Client: The target is the addiction module toxin RelE from Bacillales: MKTLEDLQALVLEKYNVDLRFVEDVKQDIKAINKGHRQTVLLEILKRAKQGPLFKPDGVAESLHGDLHGFARIKSKSLNIRVIYRPVEGRPIRMEVIAIGPRDRKKAYRMAAERLQKFFMEMD

The starting design is an 85-residue minibinder: GMTRAEKRAEIARLAVLIDALLPQFDRMLADFYRIKKEFEGAARRRAASTGRKRRKHQRASRDFRAFSKYLLSVILRQAELERQL

Structure prediction before any mutation:
Amino acid sequence: MKTLEDLQALVLEKYNVDLRFVEDVKQDIKAINKGHRQTVLLEILKRAKQGPLFKPDGVAESLHGDLHGFARIKSKSLNIRVIYRPVEGRPIRMEVIAIGPRDRKKAYRMAAERLQKFFMEMD
Amino acid sequence: GMTRAEKRAEIARLAVLIDALLPQFDRMLADFYRIKKEFEGAARRRAASTGRKRRKHQRASRDFRAFSKYLLSVILRQAELERQL
Repeated sequence: MKTLEDLQALVLEKYNVDLRFVEDVKQDIKAINKGHRQTVLLEILKRAKQGPLFKPDGVAESLHGDLHGFARIKSKSLNIRVIYRPVEGRPIRMEVIAIGPRDRKKAYRMAAERLQKFFMEMD
Repeated sequence: GMTRAEKRAEIARLAVLIDALLPQFDRMLADFYRIKKEFEGAARRRAASTGRKRRKHQRASRDFRAFSKYLLSVILRQAELERQL
């Protein structure tokens, strides 16, 4: 998906952030209303700019339970969550595992269900 | 086509533009969220202003999506020029 590749190239060049997406996330983006996809991608870019690591090195806070070590981006206006794992390094890695609705914690369940596949793709 | 020097100059210009537009994105997102909440509150209360606030929310949503599309297009243009170097 060329738009994701372009976003990845930009955040790496400007912010030294290696933005990665598990394969399932490509379908997650397609499930978002086309008019809102741009906003979600811009919110991801904004997090990469702000600092995707956990506080105090970045702005993120860790989720709990099975998703400990993962962070979220809240798109309040769109009722969407982006779930990712920040990884220290040069570049910093920002590994997106799920994008989905906030409703009924769907995005969090999607992320939890993908953990094994995610680690196989990223590690 | 553009020379390598012209591409580098345009990349630098786009970087400045993106840095200027990102704060505007933040402001428009906050405004859209506020307007959405105002409409939702009026609708919940069945207030006389609900119709007016619905229209304001629709306009804000349209404007914010248009701005987001524009900003992303600027970002993608810069990325394309980077690839050509």

Where do they meet?

Consultant: Two binder helices lie across a mostly helical site. The target offers a hydrophobic patch of Leu10, Leu42 and Leu45, polar residues including His36, Gln38, Thr39 and Ser77, and charged ones including Glu13, Glu43 and Lys46. All structures here are computed, and each effect reflects a model's assessment of the interface rather than a measurement.

Client: With the start as the incumbent, what does K36M/R65A do?

Consultant: The predicted effect is neutral, so the start stays. On binder helix 1, Met36 rests against target Ser77, which the lysine only grazes. On helix 2, Ala65 keeps the arginine's contact with target Gly35 but loses His36, which now hydrogen bonds to binder Ser61.

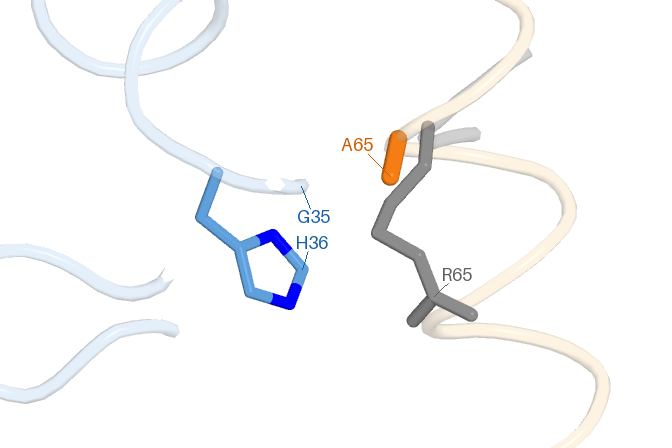
R65A beside target Gly35 and His36, with the old side chain gray, the new one orange and target residues blue. Each close-up shows one of several predicted models, with close polar atoms joined by dashes; the text counts only contacts that most of the models share.

Client: And L29D/L71M?

Consultant: This is a far better predicted binder and becomes the incumbent. Leu29 on helix 1 hardly reaches the target, whereas Asp29 hydrogen bonds to Ser77, despite the like charge of target Glu43 nearby. Met71 on helix 2 meets target Leu42 as the leucine does, and binder Asp19 gains bonds to target Tyr15 and Lys49. A polar partner for Ser77 plausibly helps, but neither substitution is isolated.

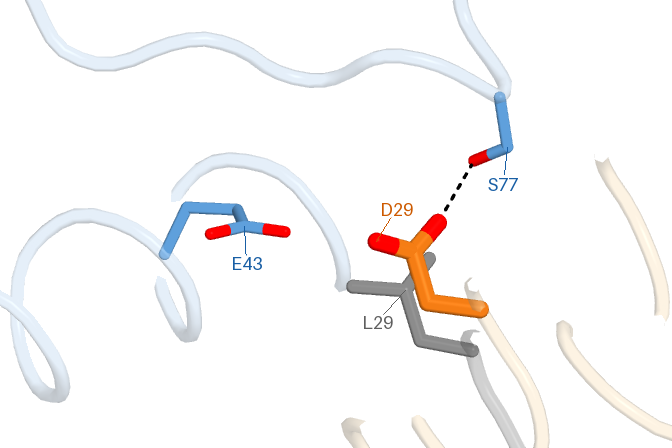
L29D with target Glu43 and Ser77.

Client: How does D26E/I75M fare?

Consultant: Its predicted effect is negative, and it is dropped. The longer Glu26 on helix 1 still touches target Lys46 but loses the aspartate's salt bridge. On helix 2, Ile75 contacts target Leu10 and Leu45, while Met75 shifts to Leu7 and Leu10. Binder Leu22 also loses Leu45.

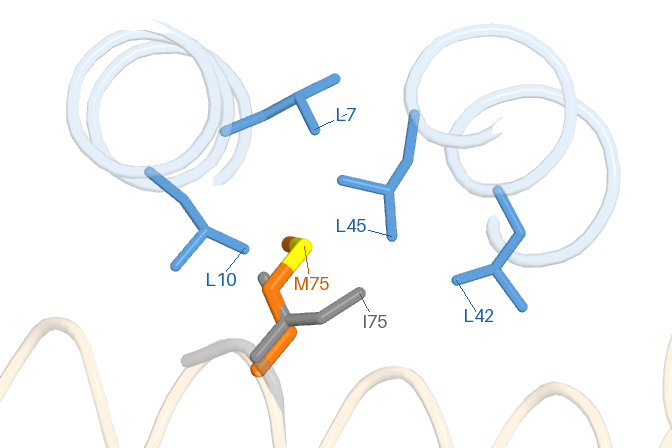
I75M among target Leu7, Leu10, Leu42 and Leu45.

Client: What about A15K/A79I?

Consultant: It is a poorer predicted binder, so the incumbent stands. Lys15 on helix 1 keeps the backbone hydrogen bond to target Lys14 and adds a salt bridge to Glu13. Ile79 on helix 2 extends the alanine's contact with target Asp6 to Ala9 and Leu10. However, binder Leu22, Leu76 and Gln78 lose contacts, suggesting that the added bulk disturbs the fit elsewhere.

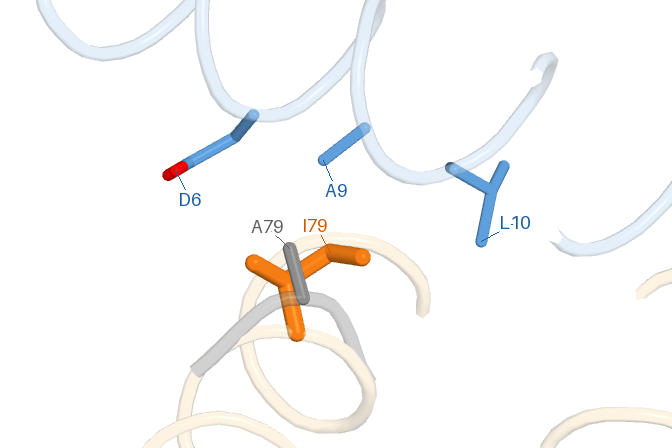
A79I with target Asp6, Ala9 and Leu10.

Client: And I75M alone?

Consultant: The predicted effect is negative, and Ile75 stays. Methionine again trades target Leu45 for Leu7, so branched isoleucine seems to fit this hydrophobic patch better. That leaves any separate cost of D26E unresolved.

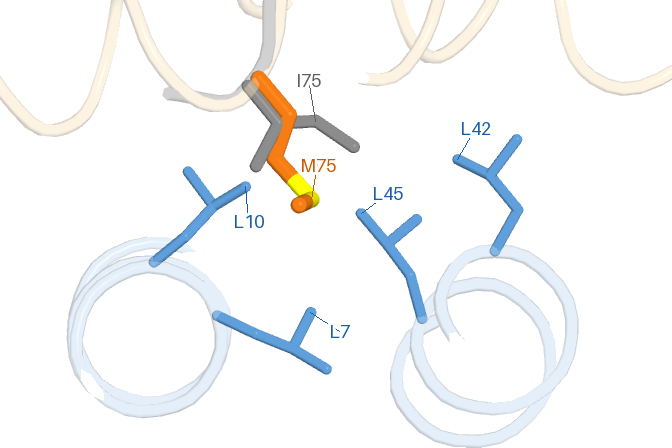
I75M beside target Leu7, Leu10, Leu42 and Leu45.

Client: What happens with D29A/S68L?

Consultant: It gives a far poorer predicted binder and is set aside. Ala29 cannot make the aspartate's hydrogen bond to target Ser77. On helix 2, Leu68 touches target Thr39 and Leu42 but gives up the serine's hydrogen bond to Thr39. Binder Asp19 and Lys36 lose hydrogen bonds too. Nonpolar contact apparently cannot replace these polar links.

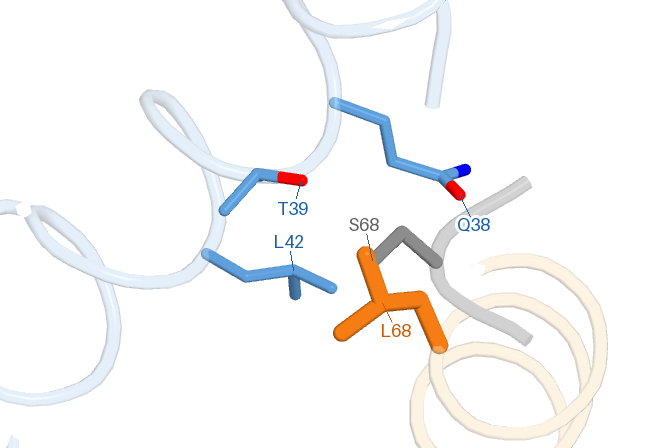
S68L with target Gln38, Thr39 and Leu42.

Client: How about F64I/L72K?

Consultant: The predicted effect is strongly negative, and neither is kept. In the incumbent's helix 2, Phe64 lies against target Thr39 and Leu72 against Gln38. The variant cannot be placed reliably on the target, so there are no new contacts to explain the result.

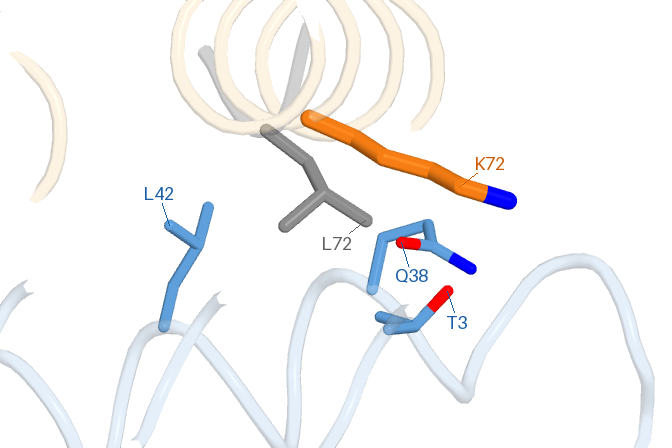
L72K with target Thr3, Gln38 and Leu42.

Client: And F64N/L72H, at the same positions?

Consultant: This variant is also a far poorer predicted binder, leaving the incumbent in place. Asn64 replaces the aromatic contact with a hydrogen bond to target Thr39, and His72 touches Thr3 as well as Gln38. Binder Leu22, Leu76 and Gln78 lose contacts. One or both of the substituted positions probably need hydrophobic bulk.

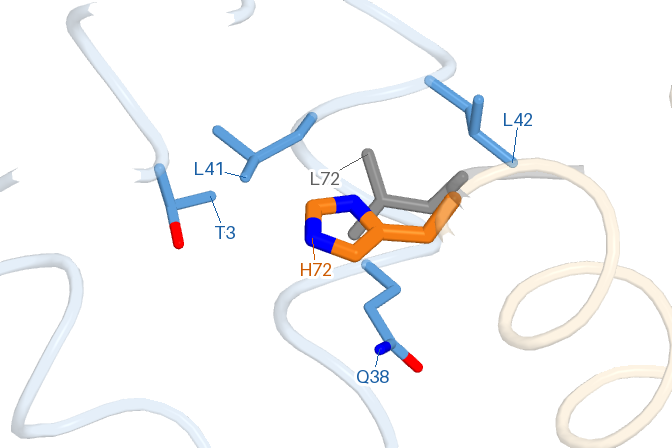
L72H near target Thr3, Gln38, Leu41 and Leu42.

Client: What does F25R do?

Consultant: It has a negative predicted effect, so Phe25 remains. That helix 1 ring spans target Thr39, Leu42 and Glu43. Arginine keeps touching Leu42, hydrogen bonds to the Thr39 backbone and forms a salt bridge with Glu43, while binder Leu22 loses target Lys46. The new bonds may not repay the cost of removing a ring and partly burying a charge.

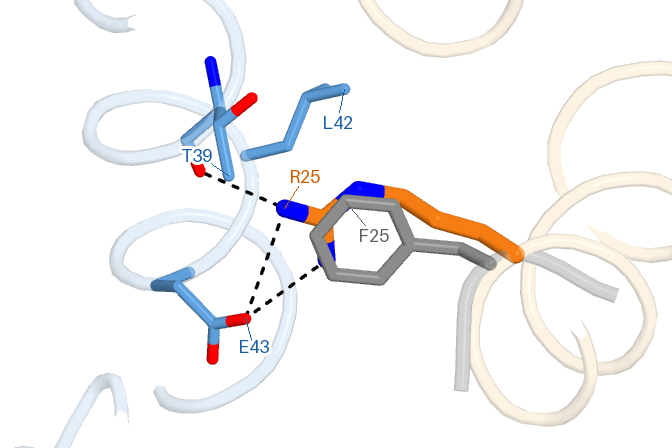
F25R with target Thr39, Leu42 and Glu43.

Client: And R65G?

Consultant: The predicted effect is positive, making this the new incumbent. Arg65 contacts target Gly35 and His36 and has a backbone hydrogen bond to Gly35's near neighbor Gln38, whereas glycine only skims this region. Binder Phe32 now meets target His36, Ser61 gains a backbone hydrogen bond to it, and Phe25 reaches target Lys46, though some other contacts lapse. Removing the side chain may let the target loop settle closer. Alanine, paired earlier with K36M, shows no such benefit.

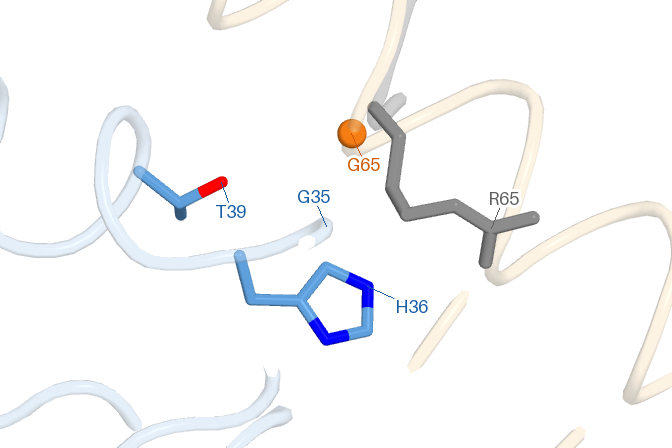
R65G beside target Gly35, His36 and Thr39.

Client: What about K36G?

Consultant: Predicted binding is essentially unchanged, and the incumbent keeps Lys36. Glycine loses the lysine's hydrogen bond to the backbone of target Ser77 and makes no lasting contact, so that bond appears dispensable.

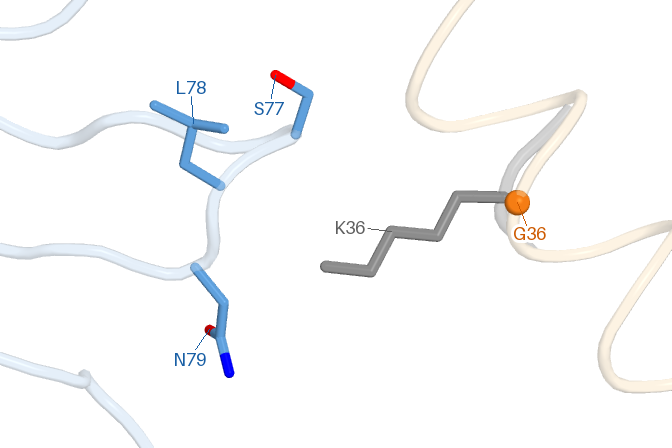
K36G with target Ser77, Leu78 and Asn79.

Client: How does G65N/L72A compare?

Consultant: It is a much poorer predicted binder and is discarded. Asn65, like glycine, only brushes the target. Leu72 in this incumbent reaches target Gln38, Leu41 and Leu42, but alanine retains only Gln38. The contacts gained with R65G also disappear, although binder Ala15 and Asp19 gain polar bonds. Lost hydrophobic contact, crowding at the loop, or both could be responsible.

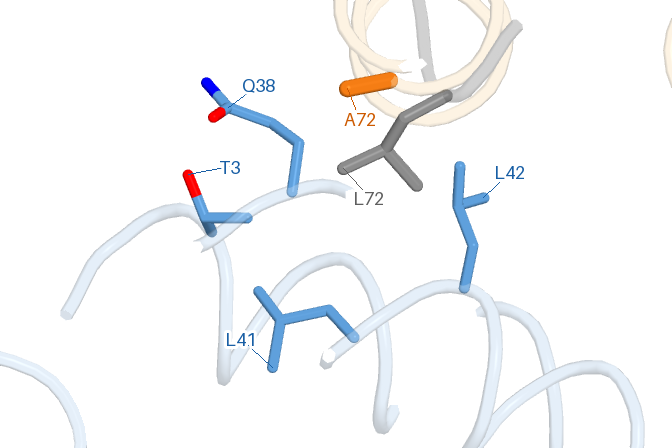
L72A with target Thr3, Gln38, Leu41 and Leu42.

Client: And Y33W?

Consultant: Here the predicted effect is negative, so Tyr33 stays on helix 1. Either ring lies against target Lys76 and Ser77, so the local contacts do not explain it. Neighboring binder Phe32 loses target His36, perhaps displaced by the larger ring.

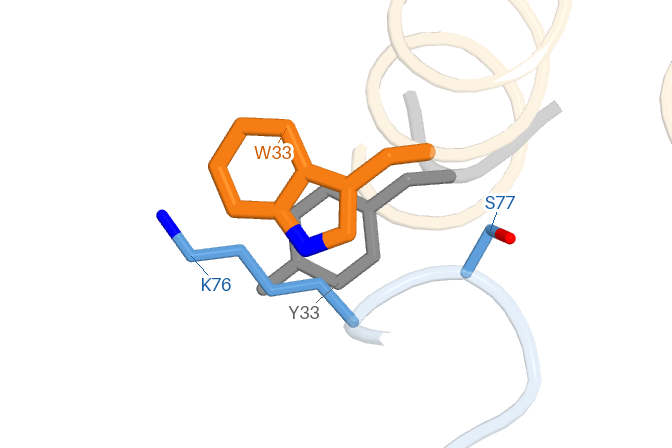
Y33W beside target Lys76 and Ser77.

Client: What comes of D29V/K69S?

Consultant: A far poorer predicted binder results, and the incumbent holds. Val29 loses the hydrogen bond to target Ser77, while position 69 on helix 2 scarcely meets target Gln38 with either side chain. Binder Phe25, Lys36 and Ala79 also lose contacts. Together with D29A/S68L, this points to Asp29, although neither variant changes it alone.

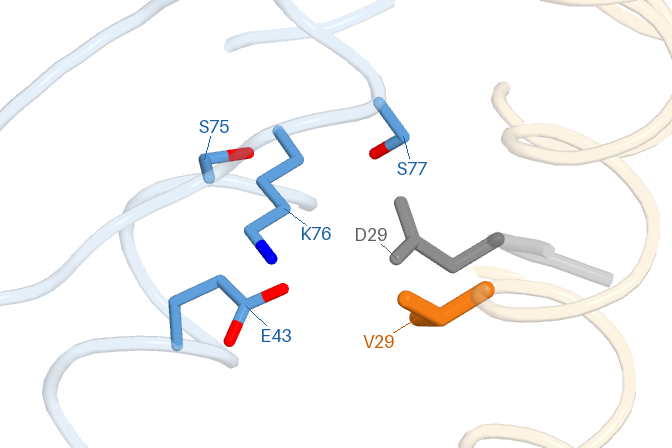
D29V with target Glu43, Ser75, Lys76 and Ser77.

Client: How about F32H?

Consultant: The predicted effect is negative, and Phe32 is retained. Phenylalanine on helix 1 touches both target His36 and Ser77. Histidine adds a hydrogen bond to Ser77 but lets go of His36. Farther away, binder Glu82 loses its salt bridge to target Lys14, while Arg83 gains one to target Asp6 but approaches the like charge of Lys2. The larger, nonpolar ring seems to seat the binder better.

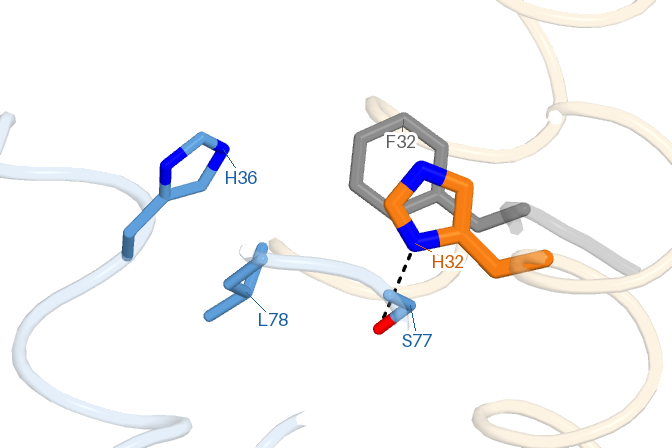
F32H near target His36, Ser77 and Leu78.

Client: And F32Y/L72K?

Consultant: This has a large negative predicted effect and is not carried forward. Tyr32 keeps target Ser77 but loses His36, as binder Ser61 loses its hydrogen bonds to that histidine. Lys72 leaves target Leu41 and Leu42, touching Thr3 and Gln38. A charged side chain probably suits those leucines poorly, though the tyrosine may share the cost.

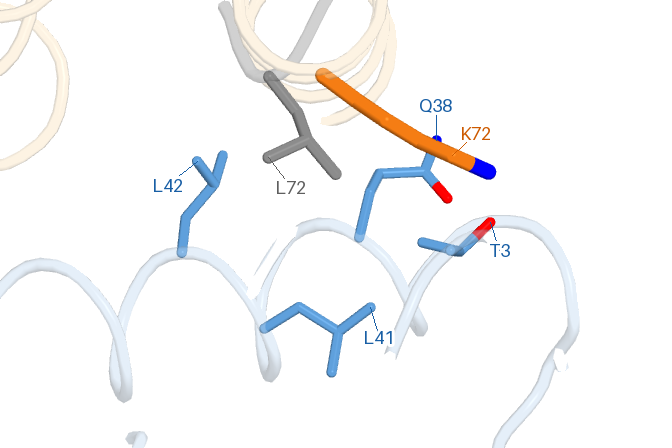
L72K beside target Thr3, Gln38, Leu41 and Leu42.

Client: What does L22W/L72M do?

Consultant: It is a better predicted binder and takes over as the incumbent. On helix 1, Leu22 touches target Lys49, whereas Trp22 spreads over Leu42, Leu45 and Lys46. Met72 preserves the leucine's contacts with target Gln38, Leu41 and Leu42. Binder Lys69 and Arg83 gain contacts, while Phe25 loses target Lys46. Broader coverage of the hydrophobic patch by tryptophan is a plausible reason, but the substitutions cannot be credited separately.

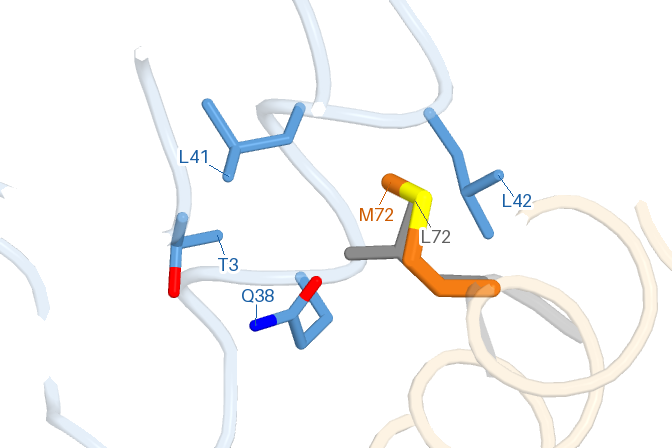
L72M with target Thr3, Gln38, Leu41 and Leu42.

Client: And Q78S?

Consultant: The predicted effect is negligible, so Gln78 stays on helix 2. The shorter serine loses the hydrogen bond to target Lys14, while binder Lys36 gains one to the backbone of target Lys76. Either the glutamine's bond matters little or the changes offset each other.

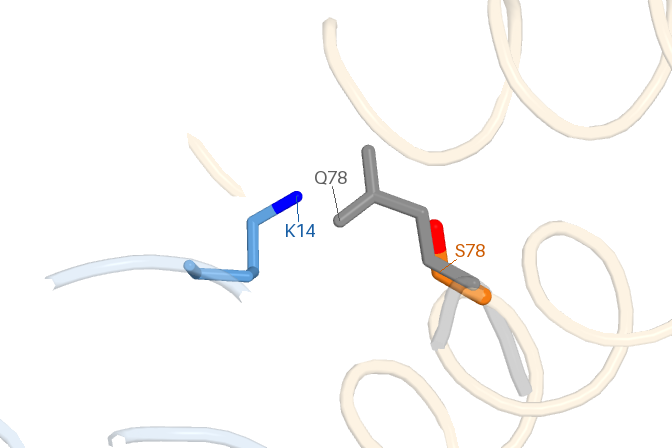
Q78S with target Lys14.

Client: Which design ranks highest overall?

Consultant: The one carrying L22W/L29D/R65G/L71M/L72M, a far better predicted binder than the start, with a confidently modelled interface: GMTRAEKRAEIARLAVLIDALWPQFDRMDADFYRIKKEFEGAARRRAASTGRKRRKHQRASRDFGAFSKYMMSVILRQAELERQL

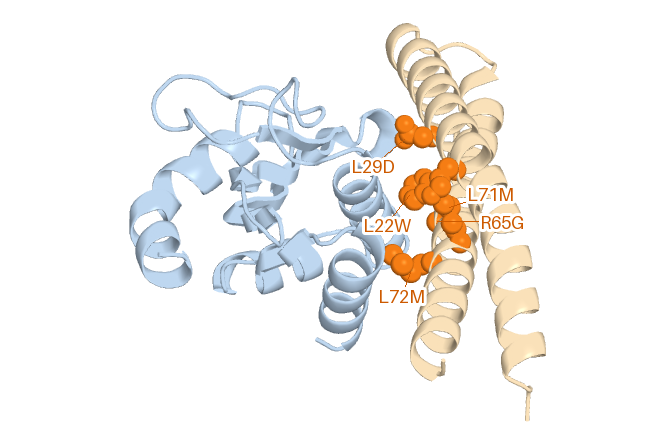
The whole final complex, with the target pale blue, the binder pale orange and side chains that differ from the start as orange spheres.

Client: What does this target want from a binder?

Consultant: The predictions favor hydrophobic coverage of target Leu10, Leu41, Leu42 and Leu45. The binder supplies it through aromatic Trp22 and Phe25, branched Ile75, Met71, and methionine or leucine at 72. Beside that patch, they favor Phe32 and Tyr33 near target Ser77, probably Phe64 against Thr39, and glycine at 65 by the His36 loop.

Short polar side chains on the binder complete the favored interface, pairing Asp29 with target Ser77, Ser68 with Thr39 and Asp26 with Lys46. The evidence for these, and for positions 22, 64, 71 and 72, comes only from paired substitutions. Binder positions 36 and 78 appear tolerant.

The predictions argue against small or polar residues at 72, nonpolar ones at 29, arginine at 25, histidine at 32, tryptophan at 33, methionine at 75, and enlarging 15 and 79 together. They also caution against trading a well-seated hydrophobic side chain for an extra hydrogen bond or salt bridge.